The target is a DUF1670 domain-containing protein from Bacillota.

Target sequence: MNQVFRKHGAPGLYHDIGPSISHKAWIVSIYLEYKTYSEIARTTRHSTTSIKRYIMDFARVVLCIQKGLSLTETAHIAGISERLAREYAGLYLRYNTPEHAERLQDLITKASRNVAGQEQKGGLAVS

Starting nanobody, numbered sequentially along the chain: QVQLQESGGGLVQAGGSLRLSCAASGRGFRLEIVGWFRQAPGKEREFVATIDDGGNPFYYTDSVKGRFTISRDNAKNTVYLQMNSLKPDDTAVYYCAALVSRRGAGGGSTLAAYWGQGTQVTVSS

Predicted starting complex, target first:
Amino acid sequence: MNQVFRKHGAPGLYHDIGPSISHKAWIVSIYLEYKTYSEIARTTRHSTTSIKRYIMDFARVVLCIQKGLSLTETAHIAGISERLAREYAGLYLRYNTPEHAERLQDLITKASRNVAGQEQKGGLAVS
Amino acid sequence: QVQLQESGGGLVQAGGSLRLSCAASGRGFRLEIVGWFRQAPGKEREFVATIDDGGNPFYYTDSVKGRFTISRDNAKNTVYLQMNSLKPDDTAVYYCAALVSRRGAGGGSTLAAYWGQGTQVTVSS
């Protein structure tokens, strides 16, 4: 029994992410909901550096999928597990809607540029 | 090639249930990730739920959590959406979409997105 959901009426991170999702996929989903790196860091208690890395790995997965690569090839190129690549592919399908198109395009564009220092400018080059 | 066909839509009273099916047909393919989406009149298409090739993990949009269940039968290449406690706000055309892997001409795998034609669900009060 999930203790957080049993009698709790307040919205919570467990309720929003559903069962059996990795913390990395959870962080990426918050970004796709138009949260800032600062908001994500506060909510998840992860460093901005880690958050940027997860979002960039997700963007690489999306690029590989758009090129038609298999999930196995995608995982290898992105340097992540097949399980995480599958979770990220699920997020890509989930957020491939008109509502989220701008954020998806922004991260794809940023990943395609491959800027030095892994986005030392805080991850969102355009503000 | 690969085709996705939704079925099981129809007219149902509020509080009722429907089960949608998304059947994939074709040769030399595997469904990697399947999702359900819906588009209500005058609205943009929105996400409903996804499922991977092992039946886990899955995501549900908040408005359907606890009421809708996504599942799959890999032997039939079919994905289901069980919709319980239906509300008038659930009225929409429901689409399935999938990331599908296929073996390419050169022996490598390719991944592509496919969409079904949609099935109408109408929930009356």

All structures and binding effects here are computed rather than measured, so they may be mistaken.

## S109I

Problem: What does S109I, in the binder's CDR3 loop, do for binding?

Solution: It is predicted to be helpful. Serine only grazes the target's G68, S70 and E73, whereas isoleucine settles against S70, plausibly burying more surface. Elsewhere, binder L99 loses target I65, and binder R30 nears the like-charged target R86. Even so, this variant becomes the baseline.

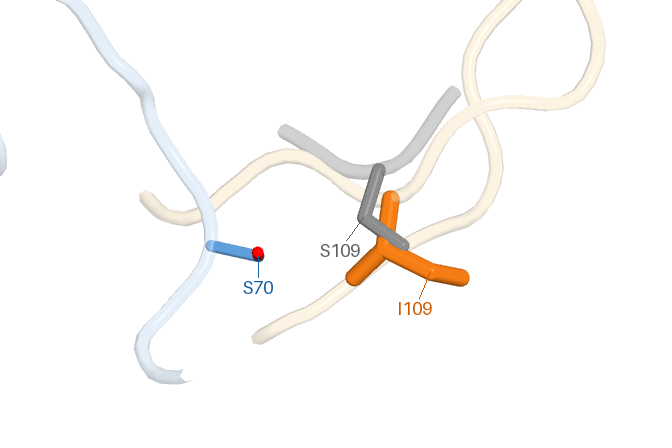
S109I beside target S70, with the old side chain gray, the new one orange and target residues blue. Only one of the repeated predictions is pictured each time, with dashes for its possible hydrogen bonds; the text goes by what most predictions agree on, which may be fewer bonds.

## L111V

Problem: How does the shorter side chain of L111V fare in CDR3?

Solution: The substitution is predicted to be very harmful, so L111 stays. Both residues form a backbone hydrogen bond with target G68, but leucine rests against the target's I65 and L71, while valine meets S70 instead. Valine seems too short to reach that hydrophobic patch.

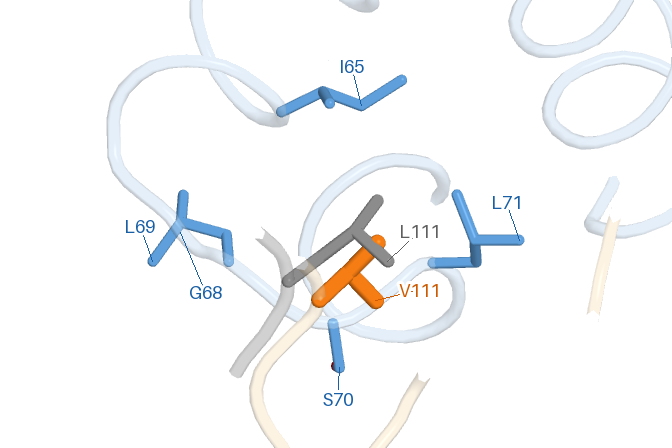
L111V with target I65, G68, L69, S70 and L71.

## E32V

Problem: What happens when E32V removes a charge from CDR1?

Solution: The predicted effect is very harmful. Glutamate lies against target L71 and forms a salt bridge with target R86. Valine, which cannot pair with arginine, touches target I65 instead, and the binder adopts a different pose. The baseline keeps E32.

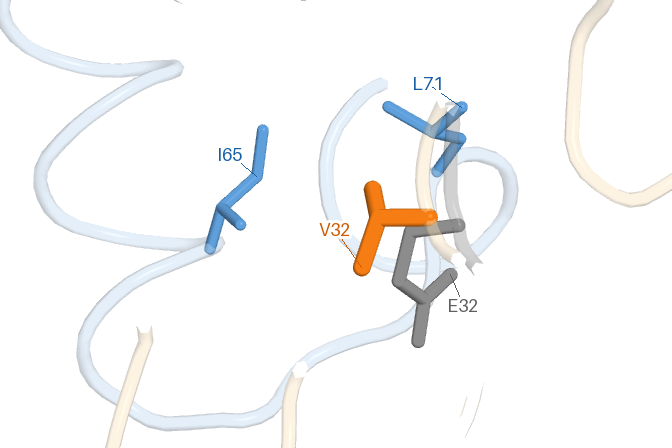
E32V near target I65 and L71, with the old binder laid onto the new pose.

## E32F

Problem: What about an aromatic ring at the same position, E32F?

Solution: This too is predicted to be very harmful and is dropped. Phenylalanine keeps the contact with target L71 but loses the salt bridge, suggesting that hydrophobic contact alone is insufficient. The pose shifts, separating binder E44 from target P98 and binder I109 from target S70. Moving binder R30 away from target R86 does not compensate.

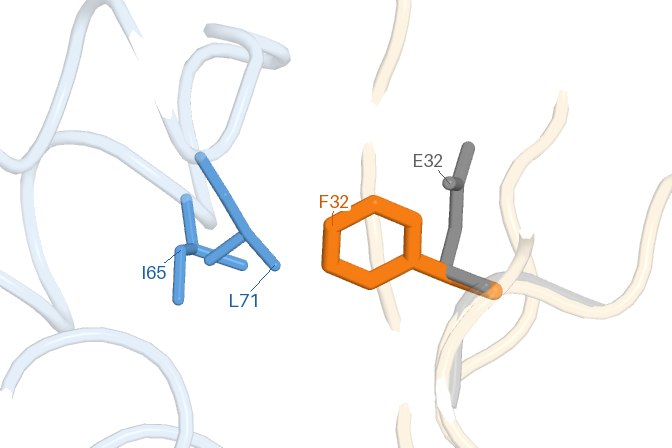
E32F near target I65 and L71, with the old binder laid onto the new pose.

## F58T

Problem: In CDR2, F58T trades a ring for a small polar side chain. What follows?

Solution: The variant is predicted to be helpful and becomes the baseline. Phenylalanine leans on the target's I21 and E87, while threonine makes no lasting contact. The contacts alone do not explain the gain.

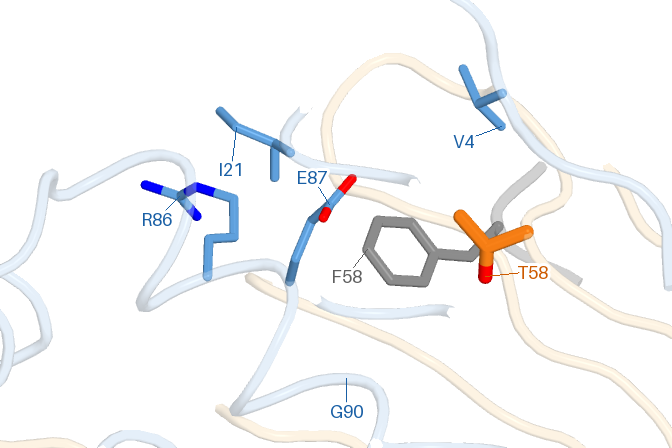
F58T with target V4, I21, R86, E87 and G90.

## G54F

Problem: How does CDR2 respond to G54F?

Solution: It is predicted to be very harmful, and G54 stays. Glycine has no persistent target contact. The new ring presses against target R86, and binder E32 loses its salt bridge to that arginine. The added contact probably displaces a more valuable one.

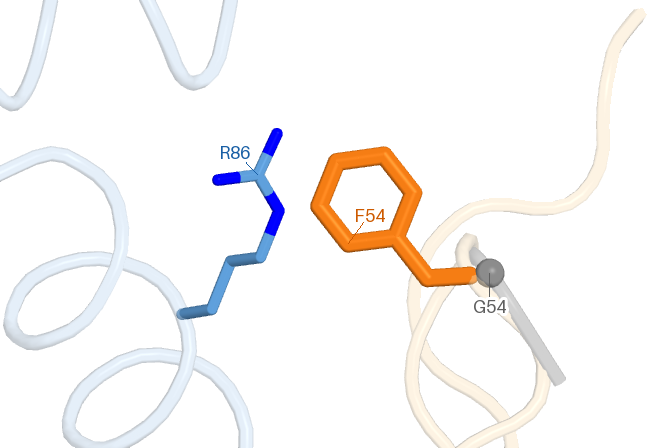
G54F beside target R86, with the old binder laid onto the new pose.

## E32D

Problem: E32D keeps the CDR1 charge on a shorter side chain. What is the effect?

Solution: The prediction is very harmful, leaving the baseline unchanged. Aspartate holds neither L71 nor R86 on the target. The pose shifts, binder I33 loses target R86 and G90, and binder D53 no longer rests against R86. Position 32 apparently needs reach as well as charge.

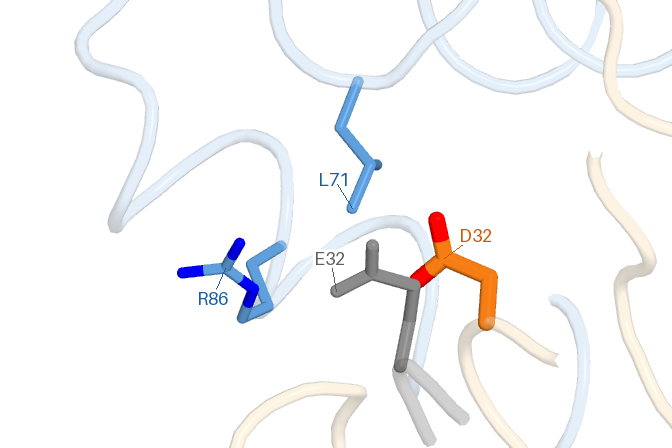
E32D with target L71 and R86.

## A113L

Problem: What comes of enlarging a CDR3 side chain with A113L?

Solution: Leucine is predicted to be helpful and joins the baseline. Alanine makes no stable target contact, whereas leucine brushes the target's L93 and N96. It may cover a little more surface, though such light contact is a thin explanation.

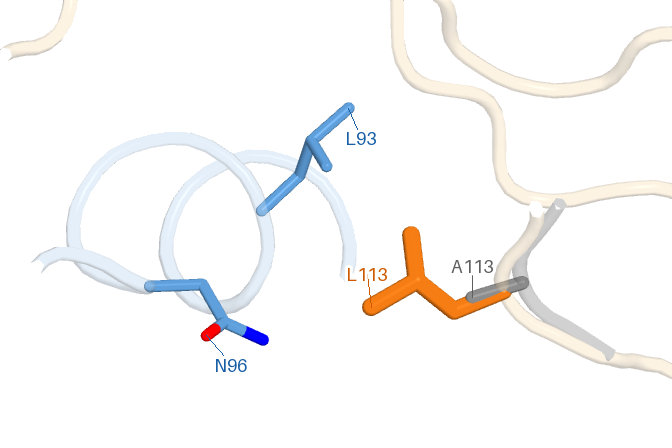
A113L with target L93 and N96.

## N56S

Problem: Does the polar swap N56S in CDR2 matter?

Solution: It is predicted to be harmless, with no real gain, so N56 stays. Neither asparagine nor serine steadily engages the target, which fits the unchanged result.

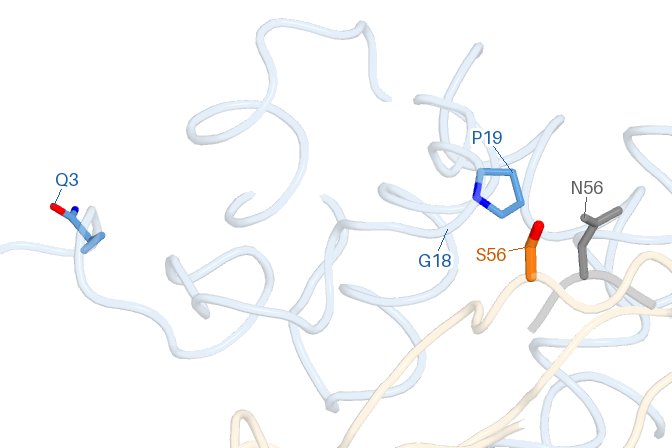
N56S with target Q3, G18 and P19.

## V34Y

Problem: How does V34Y, a bulky substitution in CDR1, turn out?

Solution: It is predicted to be harmful and is set aside. Both residues only skim target L93, although binder T50 gains contact with target R94. These contacts do not account for the decline; tyrosine might crowd the nanobody's own fold.

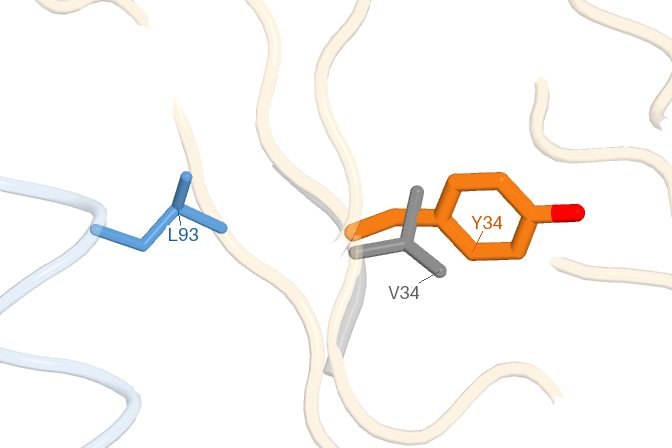
V34Y beside target L93.

## D53E

Problem: What if D53E lengthens an acidic side chain in CDR2?

Solution: The extra length is predicted to be harmless. Either acid lies against target R86 and forms a salt bridge with it, which probably explains the tolerance. Binder I33 loses target L93, and with no overall gain the baseline retains D53.

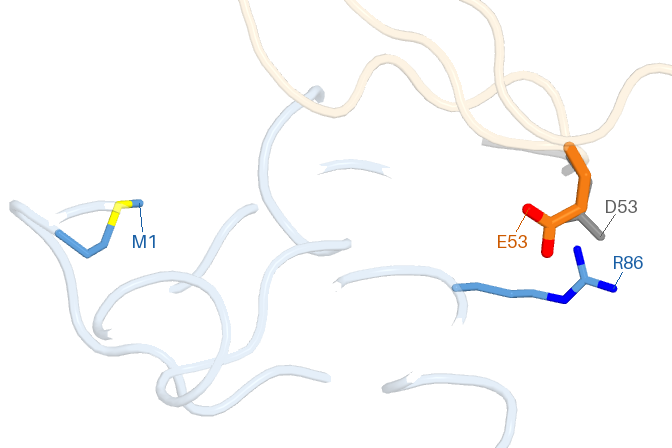
D53E with target M1 and R86.

## L113F

Problem: Back in CDR3, what does L113F do?

Solution: Phenylalanine is predicted to be harmful, so L113 remains. The ring sits against the target's Y92, L93 and N96, where leucine only brushes the latter two. More contact is not automatically better: with leucine ahead of both alanine and phenylalanine, an intermediate size may fit best.

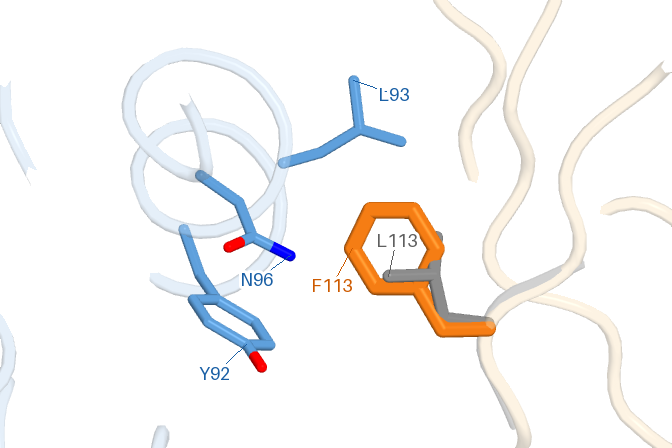
L113F with target Y92, L93 and N96.

## Y59W

Problem: Y59W exchanges one CDR2 aromatic for another. How does it compare?

Solution: The exchange is predicted to be harmless but no better, and Y59 stays. Tyrosine lies against target R94 and hydrogen bonds to it. Tryptophan loses that bond but touches the target's I21, S29 and L91 as well as R94, so the changes may cancel.

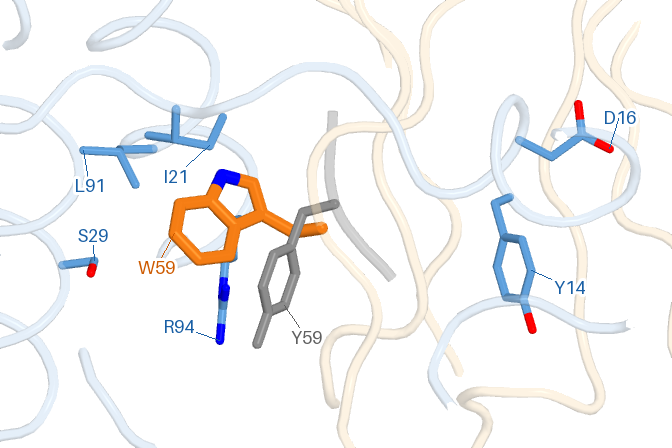
Y59W with target residues including I21, S29, L91 and R94.

## N56H

Problem: What does a histidine, N56H, bring to CDR2?

Solution: The variant is predicted to be harmless, about level with the baseline, and is not kept. Asparagine has no regular target partner and histidine only grazes target Q3. As with serine, the position seems peripheral.

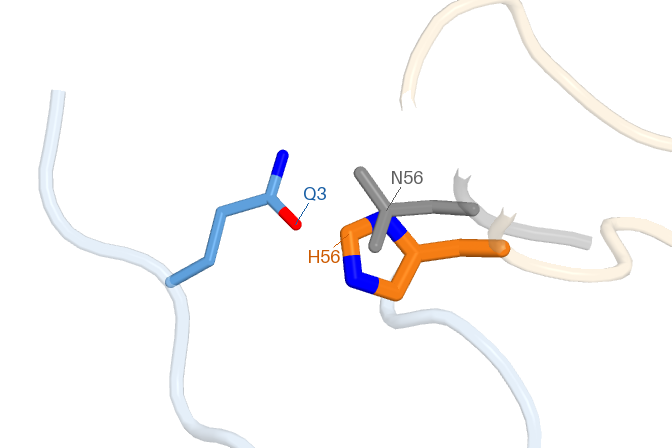
N56H beside target Q3.

## T50V

Problem: T50V replaces a hydroxyl with a methyl in CDR2. What changes?

Solution: The predicted effect is harmless, with no advantage, so T50 stays. Threonine lightly touches target L93, and valine skims both it and target G90, while binder I33 loses L93. The similar shapes probably make the two residues interchangeable here.

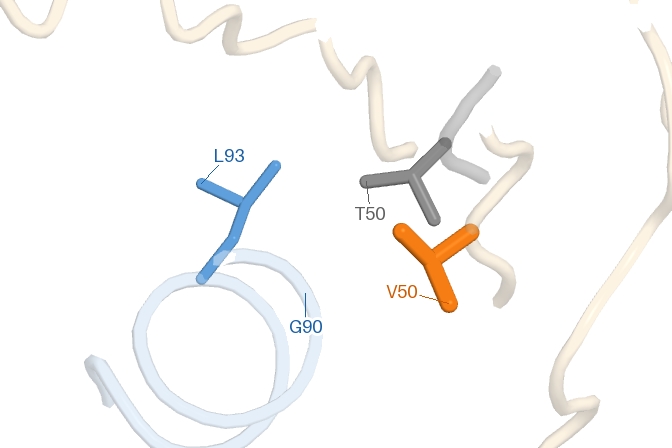
T50V with target G90 and L93.

## P57G

Problem: What happens when P57G loosens the CDR2 backbone?

Solution: Glycine is predicted to be harmless but offers no benefit, and the baseline stands. Proline's faint contact with target P19 disappears without replacement, suggesting that it contributes little.

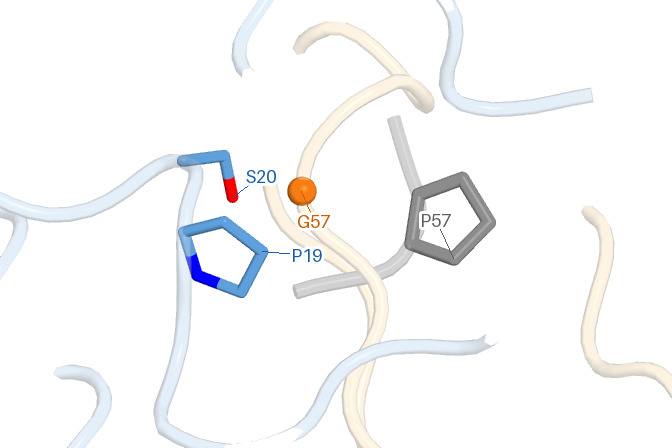
P57G with target P19 and S20.

## P57V

Problem: How does a branched side chain, P57V, do at that position?

Solution: It is likewise predicted to be harmless and is not adopted. Valine also gives up the light touch on target P19. Binder T50 gains contact with the target's L93 and R94, without a net benefit.

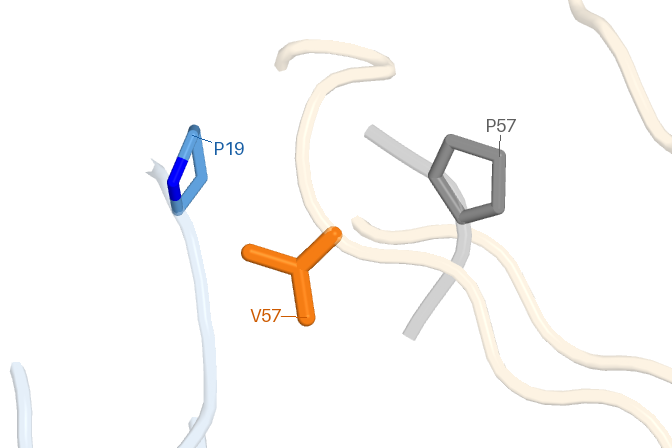
P57V beside target P19.

## What this target wants

The best design carries S109I, F58T and A113L. It is predicted to be far better than the start, with a confidently modelled interface.

Final sequence: QVQLQESGGGLVQAGGSLRLSCAASGRGFRLEIVGWFRQAPGKEREFVATIDDGGNPTYYTDSVKGRFTISRDNAKNTVYLQMNSLKPDDTAVYYCAALVSRRGAGGGITLALYWGQGTQVTVSS

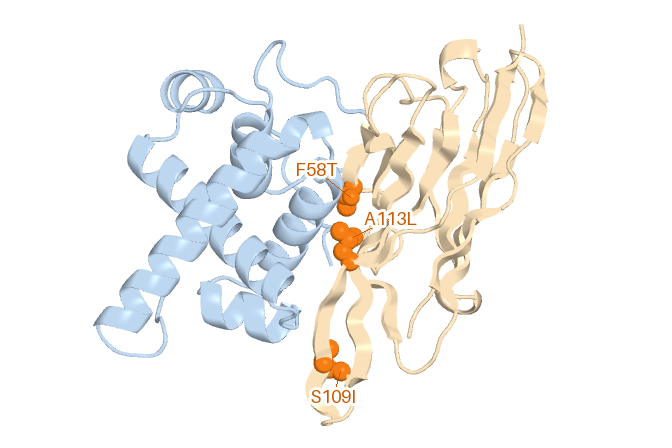
The final complex, with the target pale blue, the binder pale orange and the substituted side chains as orange spheres.

The predictions favor acidic side chains around target R86. Binder position 32 does best with glutamate, which also reaches target L71, while position 53 accepts either acid.

In CDR3, they favor aliphatic side chains: leucine at 111 against target I65 and L71, isoleucine at 109 against target S70, and leucine at 113. Binder I33, F37, F47, Y59 and L99 cover the target's surface from R86 to T97, with binder E44 and R45 beside target P98. Of these, only position 59 is varied, and it accepts tyrosine or tryptophan. In CDR2, threonine is preferred to phenylalanine at 58, and positions 50, 56 and 57 tolerate the substitutions tried.

The predictions argue against shortening binder E32 or L111, removing the charge at 32, or placing aromatic rings at 34, 54 or 113, even where a ring adds contact.